The target is the KH type-2 domain of small ribosomal subunit protein uS3 from Leptospira borgpetersenii serovar Hardjo-bovis.

Target sequence: IRKFIQSRFSNAGVVKVVIERFPEKINVNLHTAKPGIVIGQKGSNIEAVKKILKTMTEKPVNLNIIEVK

Starting nanobody, numbered sequentially along the chain: EVQLVESGGGLVKPGGSLRLSCAASGFTVSSFNMAWFRQAPGKEREFVSAISYSGSIKYADSVKGRFTISRDNAKNSLYLQMNSLRAEDTAVYYCAQVDVWYGPIRPSYADYWGQGTLVTVSS

The two are predicted to dock like this:
């Protein structure tokens, strides 16, 4: 998970990826200097990433995007 | 199997109030981000309000101060208290489980949707 995120968002200034595992879900807390790049136009990029992560983990995945200045 | 069922919609006069309910099954409401969206005829679904699993709350500017989102863990339900209703609030209101939390909550962030409940605000 972490390596996929770091590779996919190498141009978004991702400084930290915190993964929290719960019985019902996985939380991915993505700390980025460039949240607009992570989200993409009308959310298109983050939606694509969300679908891939669900396939990789076979669990619900919650994505929290945290802006780092 | 995730299921979301909205209720509480109806006809109300301007200035009136309604409380919408969303009964959830197949998951624990307090463990996920939940949101209300609405769709007026001929328009795209738009964000109304959201509450994160940690309790952070967001409102659309058009509803701030008038609408209140809440949840009841014992009943596994999401609620929307709508006060000071206006004609422009007329829409089908949808309960959703969302899995992206950043900025304005978009319809594409939703994994599961309810069937919707109609709210009509008219004289």
């Amino acid at each position: 998970i972490r390596k996929f995120i770091q590779s996919r968002f190498s141009n978004a200034g991702v400084v930290k990826v915190v993964i929290e595992r719960f019985p019902e879900k996985i939380n991915v807390n993505l700390h980025t200097a460039k949240p607009g790049i992570v989200i993409g136009q009308k959310g298109s990029n983050i939606e694509a990433v969300k679908k891939i992560l669900k396939t990789m983990t076979e669990k619900p995945v919650n994505l929290n995007i945290i802006e780092v200045k | 199997e995730v299921q979301l069922v909205e209720s509480g919609g109806g006809l109300v006069k301007p200035g009136g109030s309604l409380r919408l309910s969303c009964a959830a099954s197949g998951f624990t409401v307090s463990s996920f981000n939940m949101a209300w969206f609405r769709q007026a005829p001929g328009k795209e679904r738009e964000f109304v309000s959201a509450i994160s699993y940690s309790g952070s709350i967001k409102y659309a500017d058009s509803v701030k101060g008038r609408f209140t989102i809440s949840r009841d863990n014992a009943k596994n339900s999401l609620y929307l208290q709508m006060n000071s209703l206006r004609a422009e609030d007329t829409a089908v209101y949808y309960c959703a489980q969302v899995d992206v939390w950043y900025g304005p909550i978009r319809p594409s962030y939703a994994d599961y949707w309810g069937q919707g409940t109609l709210v009509t605000v008219s004289s």

Every structure and outcome here is a computed view of the interface, and none has been measured in a laboratory.

The first variant combines T28K and F32G in the nanobody's CDR1, and it ranks worse than the start, our initial reference. T28 had hydrogen-bonded to target E24, while F32 lay against target E24, K25 and P60. The variant cannot be placed reliably. Removing the ring plausibly empties that patch, although this pair does not separate the two effects.

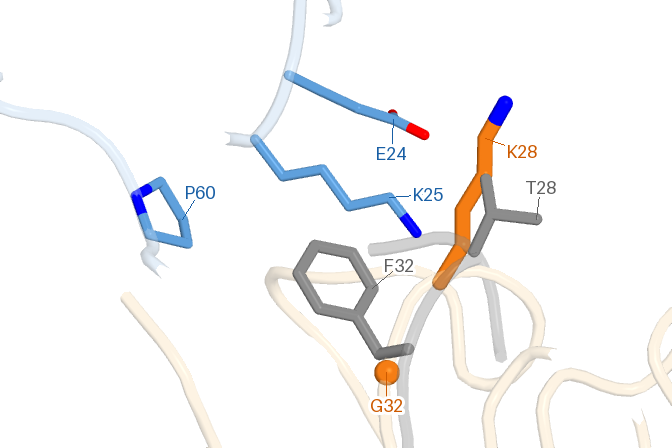
T28K and F32G near target E24, K25 and P60, with old side chains gray, new ones orange and target residues blue. Here and below, any dashes link polar atoms that lie close in one sampled model; the text goes by what most predictions agree on, which may be fewer bonds.

With Y53D in CDR2, predicted affinity rises. The tyrosine rested on target N27 and hydrogen-bonded to it. Aspartate keeps a hydrogen bond there and adds a salt bridge to target K25, so a complementary charge seems worth more here than aromatic packing. This becomes the reference.

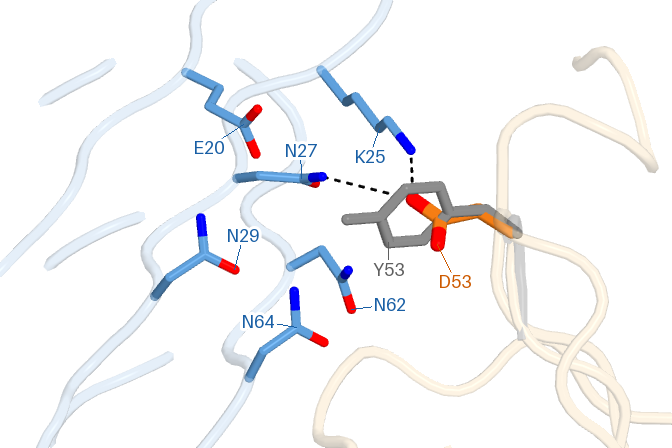
Y53D beside target K25, N27 and N62.

Pairing S31Y with D53H makes computed binding go down. Binder S31 had hydrogen bonds to target E24 and, through the backbone, K25. No dependable pose emerges, but a mostly neutral histidine would probably forfeit the salt bridge to K25, and tyrosine may crowd the serine's site.

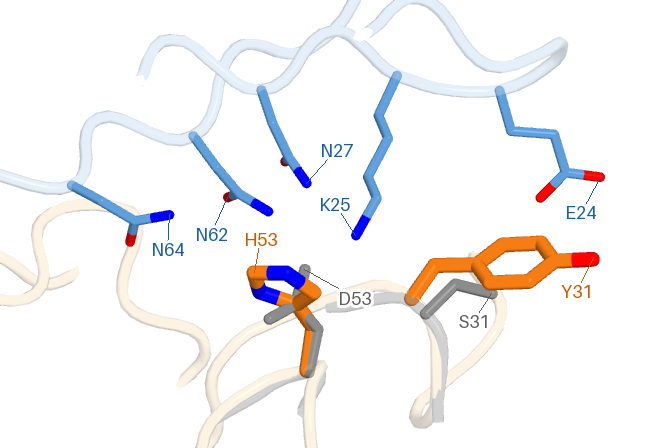
S31Y and D53H with target E24, K25 and N27.

T28K on its own ranks about level with the reference and is not kept. The hydrogen bond to target E24 goes, and lysine finds no lasting partner despite its opposite charge, while binder S31 settles against E24. This points to F32G as the likelier cause of the first variant's decline.

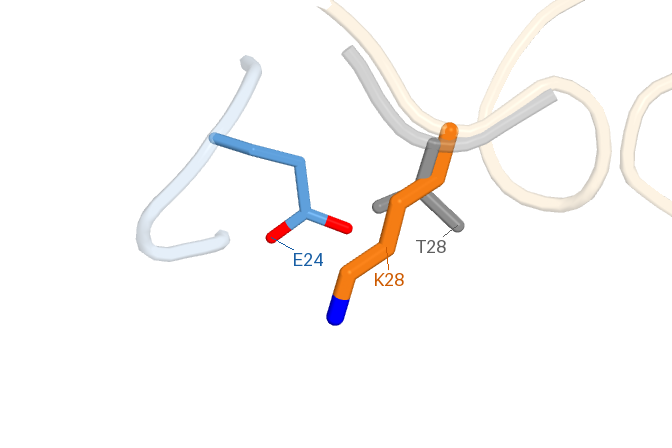
T28K next to target E24.

The variant carrying D53E and, in CDR3, V100M is inferior by the score. In the reference, V100 sits against target I46 and L63, and D53 engages K25 and N27. Both substitutions keep the chemical character but add length, which may spoil the fit; the modelled complex is too uncertain to tell.

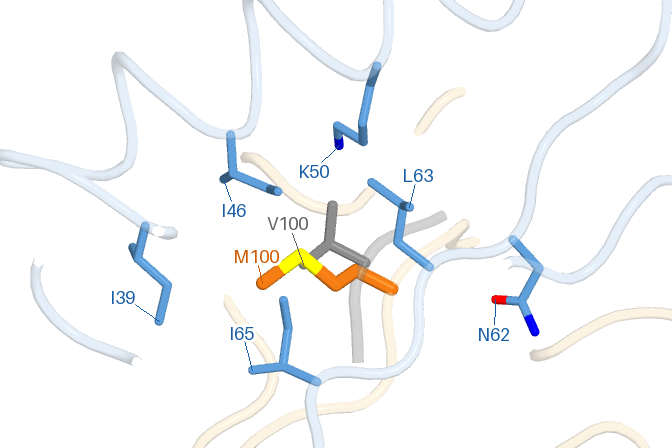
V100M among target I39, I46, L63 and I65.

Predicted affinity falls steeply with R106W and Y109D, both in CDR3. R106 had leaned on target K42, and Y109 made a backbone hydrogen bond to target K50. The new arrangement is unresolved, so either the added bulk at 106 or the exchange of a ring for a charge at 109 could be responsible.

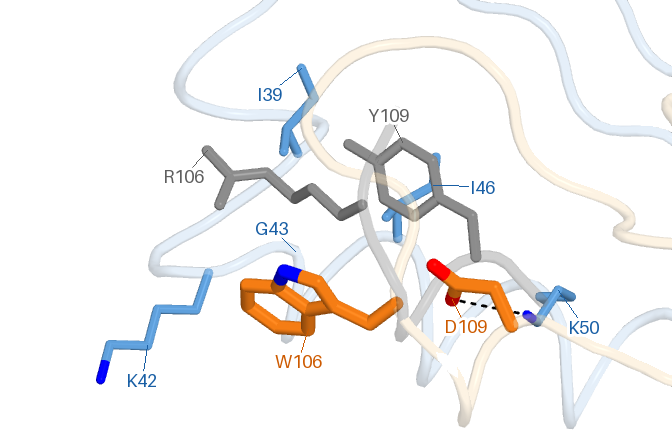
R106W and Y109D near target K42, I46 and K50.

Y109N alone also ranks far worse, with no trustworthy pose. The tyrosine's backbone hydrogen bond to target K50 does not explain this, since asparagine could make it too. The ring may instead support the shape of CDR3 or cover nearby nonpolar surface.

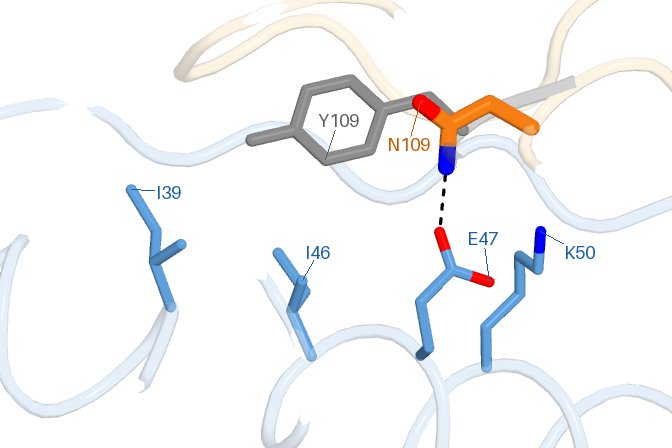
Y109N with target I39, I46, E47 and K50.

When D53S is combined with V100L, predicted affinity is lower, and the binder's placement becomes uncertain. Serine cannot form the salt bridge to target K25, and leucine branches differently from the valine that fitted against target I46 and L63. Either could account for the loss.

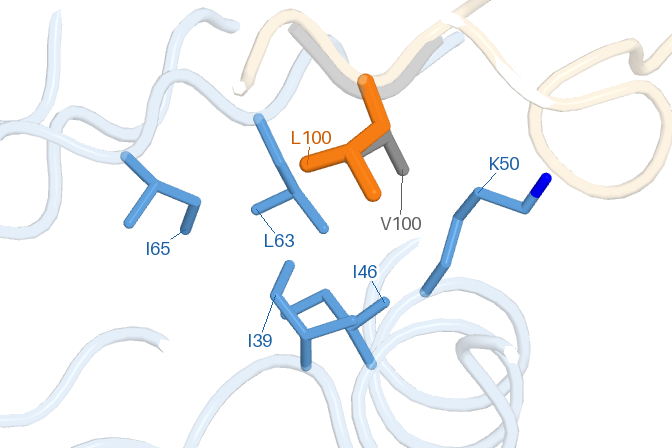
V100L beside target I46, L63 and I65.

N33Y in CDR1 together with Y109W ranks better. Binder residue 33 trades a hydrogen bond to target N62 for packing against N62 and L63. W109 gives up the backbone bond to target K50 and spreads over I39, G43, I46 and E47. Elsewhere, binder S31 gains contacts with target K25 and N62, while binder F32 and S108 lose their packing on E24 and backbone bond to K50, respectively. Broader burial by rings probably outweighs the lost bonds, and both substitutions enter the reference, sharing the credit.

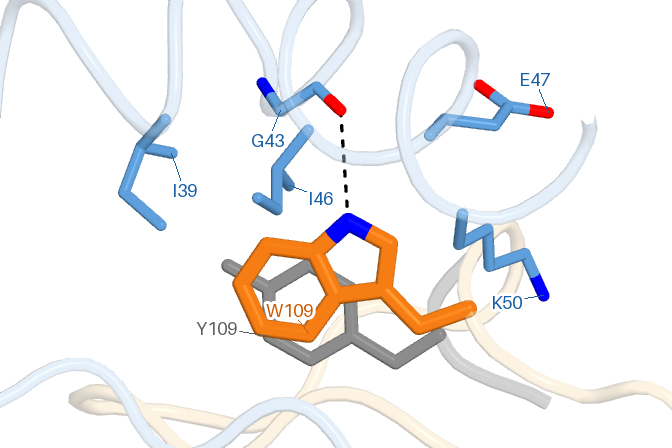
Y109W with target I39, G43, I46 and E47.

V98I with S108N leaves computed binding essentially unchanged. Either residue at 98 only grazes target N62. Where serine made glancing contacts, N108 hydrogen-bonds to target E47 and the backbone of K42, and rests against E47. Such bonds may only repay the cost of displacing water. Neither substitution is retained.

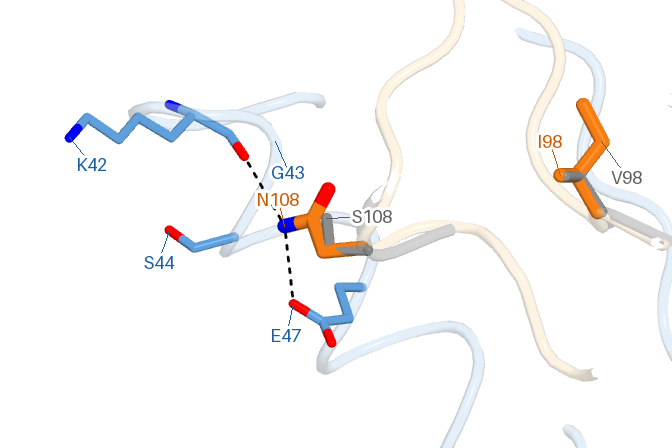
S108N and V98I, with target K42, G43, S44 and E47.

Computed binding goes up with D99W and D111E in CDR3. D99 had packed against target K50 and formed a salt bridge with it. Tryptophan loses that charge but covers target I46, E47, K50 and L63, preserving the main-chain hydrogen bond to L63. The longer E111 lies along target K50 and pairs with both K50 and K54, where D111 reached only K50. Binder R106 leaves target K42. The two seem to divide the work, one burying surface and the other balancing the lysines, and both join the reference.

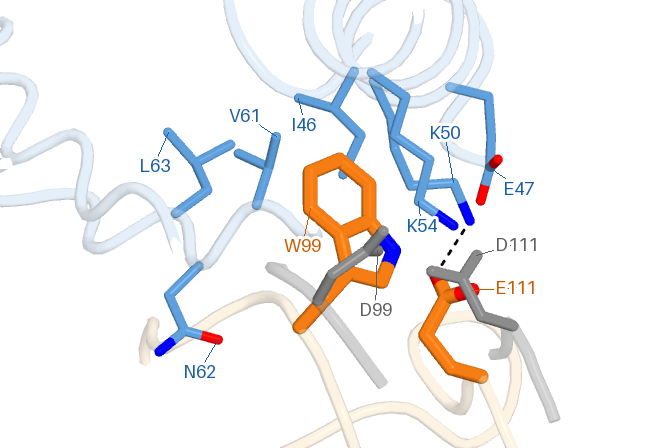
D99W and D111E among target I46, E47, K50, K54 and L63.

A double proline variant, D53P and W99P, is far inferior by the score and has no credible pose. Proline lacks the amide hydrogen that residue 99 may need to pair with target L63, and it cannot replace the indole's surface. At 53, it removes the charge that met target K25.

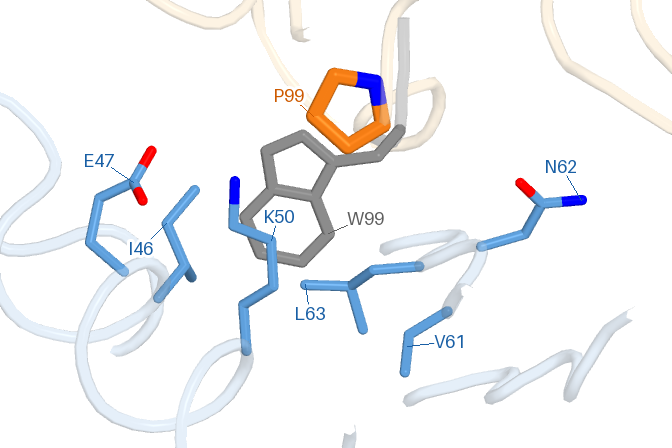
W99P laid onto the reference pose, near target I46, K50 and L63.

D53E with Y102V ranks worse. Glutamate keeps the hydrogen bond to target N27 but loses the salt bridge to K25, suggesting that length matters as well as charge. In CDR3, V102 still touches target I39 and I65, but lacks the tyrosine's reach to P35 and its hydrogen bond to E67. Both losses may contribute.

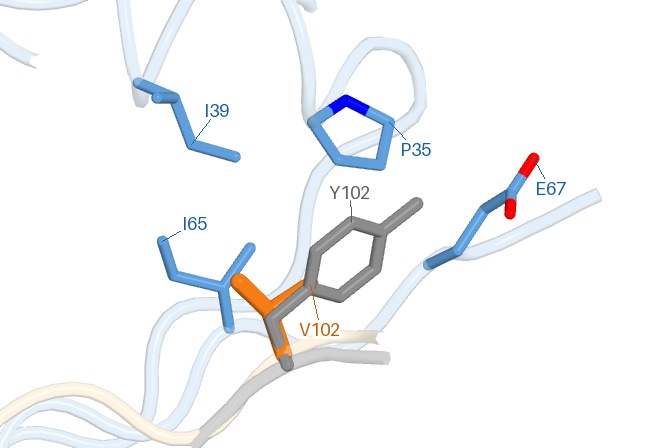
Y102V with target P35, I39, I65 and E67.

For F32Q plus V98K, predicted affinity is much lower. F32 had covered target E24, K25 and P60, whereas V98 only brushed N62. Without a reliable structure, I can only suggest that glutamine replaces the ring poorly, or that a charge at the base of CDR3 disturbs the loop.

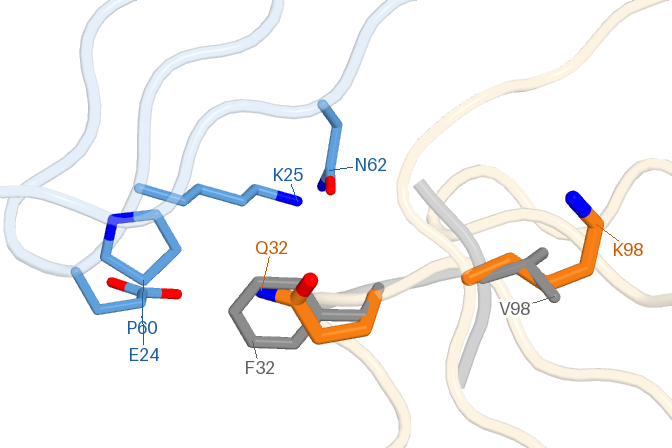
F32Q and V98K near target E24, K25, P60 and N62.

Combining W99V with S108D sends computed binding sharply down. Valine retains the main-chain bond to target L63 and contact with K50, but no longer packs against I46, E47 or L63; binder E111 also stops packing against K50. Residue 108 stays peripheral, skimming target K42 instead of E47. Lost burial at 99 is the likelier cause, though a new acid near target E47 could add to it.

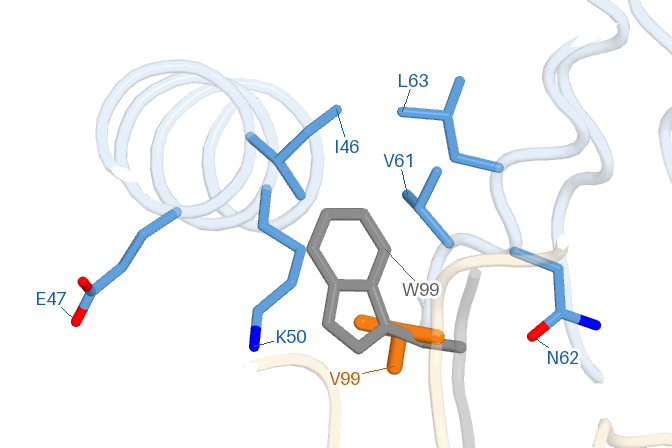
W99V beside target I46, E47, K50 and L63.

F32Y and W99Y together rank far worse, and the binder finds no well-defined position. Both sites stay aromatic, so a ring alone is evidently insufficient for at least one. A hydroxyl may suit the patch at target E24, K25 and P60 poorly, or tyrosine may fail to span target I46 and L63 as tryptophan did.

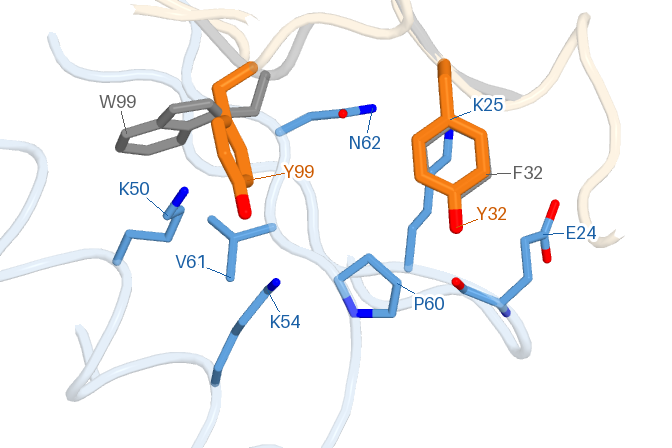
F32Y and W99Y laid onto the reference pose, with target E24, K25, K50 and P60.

The best design carries N33Y, Y53D, D99W, Y109W and D111E. It ranks far better than the start, and its interface is predicted with confidence.

Final sequence: EVQLVESGGGLVKPGGSLRLSCAASGFTVSSFYMAWFRQAPGKEREFVSAISDSGSIKYADSVKGRFTISRDNAKNSLYLQMNSLRAEDTAVYYCAQVWVWYGPIRPSWAEYWGQGTLVTVSS

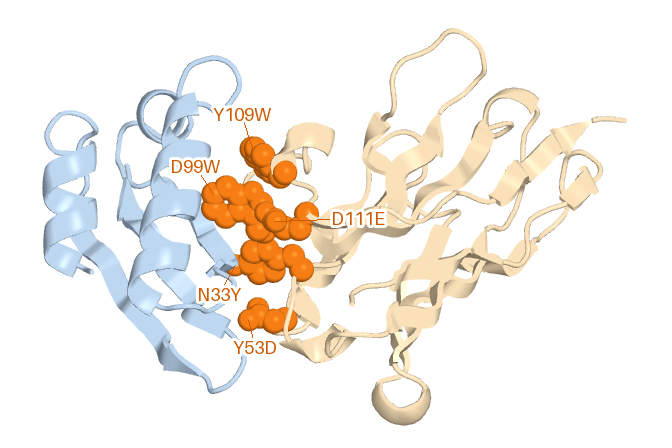
The whole final complex, target pale blue and binder pale orange, with side chains that differ from the start as orange spheres.

The predictions favor a binder whose CDR3 backbone, at 99 and 101, pairs with the target strand at L63 and I65, with large rings covering the neighboring helical surface. That means tryptophan at 99 over target I46, E47 and K50, tryptophan at 109 and valine at 100 against I46, and tyrosine at 102 reaching P35, I39 and E67. In CDR1, they favor a small serine at 31 and phenylalanine at 32 by target E24 and K25, and tyrosine at 33 on N62 and L63. The target's lysines are best met by acids of suitable length: aspartate at 53 for K25, and glutamate at 111 for K50 and K54.

Most of these preferences rest on paired substitutions. With that caution, the predictions argue against shrinking the binder's rings at 32, 99, 102 or 109, treating aromatics as interchangeable, lengthening V100, replacing D53, or putting proline where the backbones pair. Peripheral hydrogen bonds from binder positions 28 and 108 appear to matter little to predicted affinity.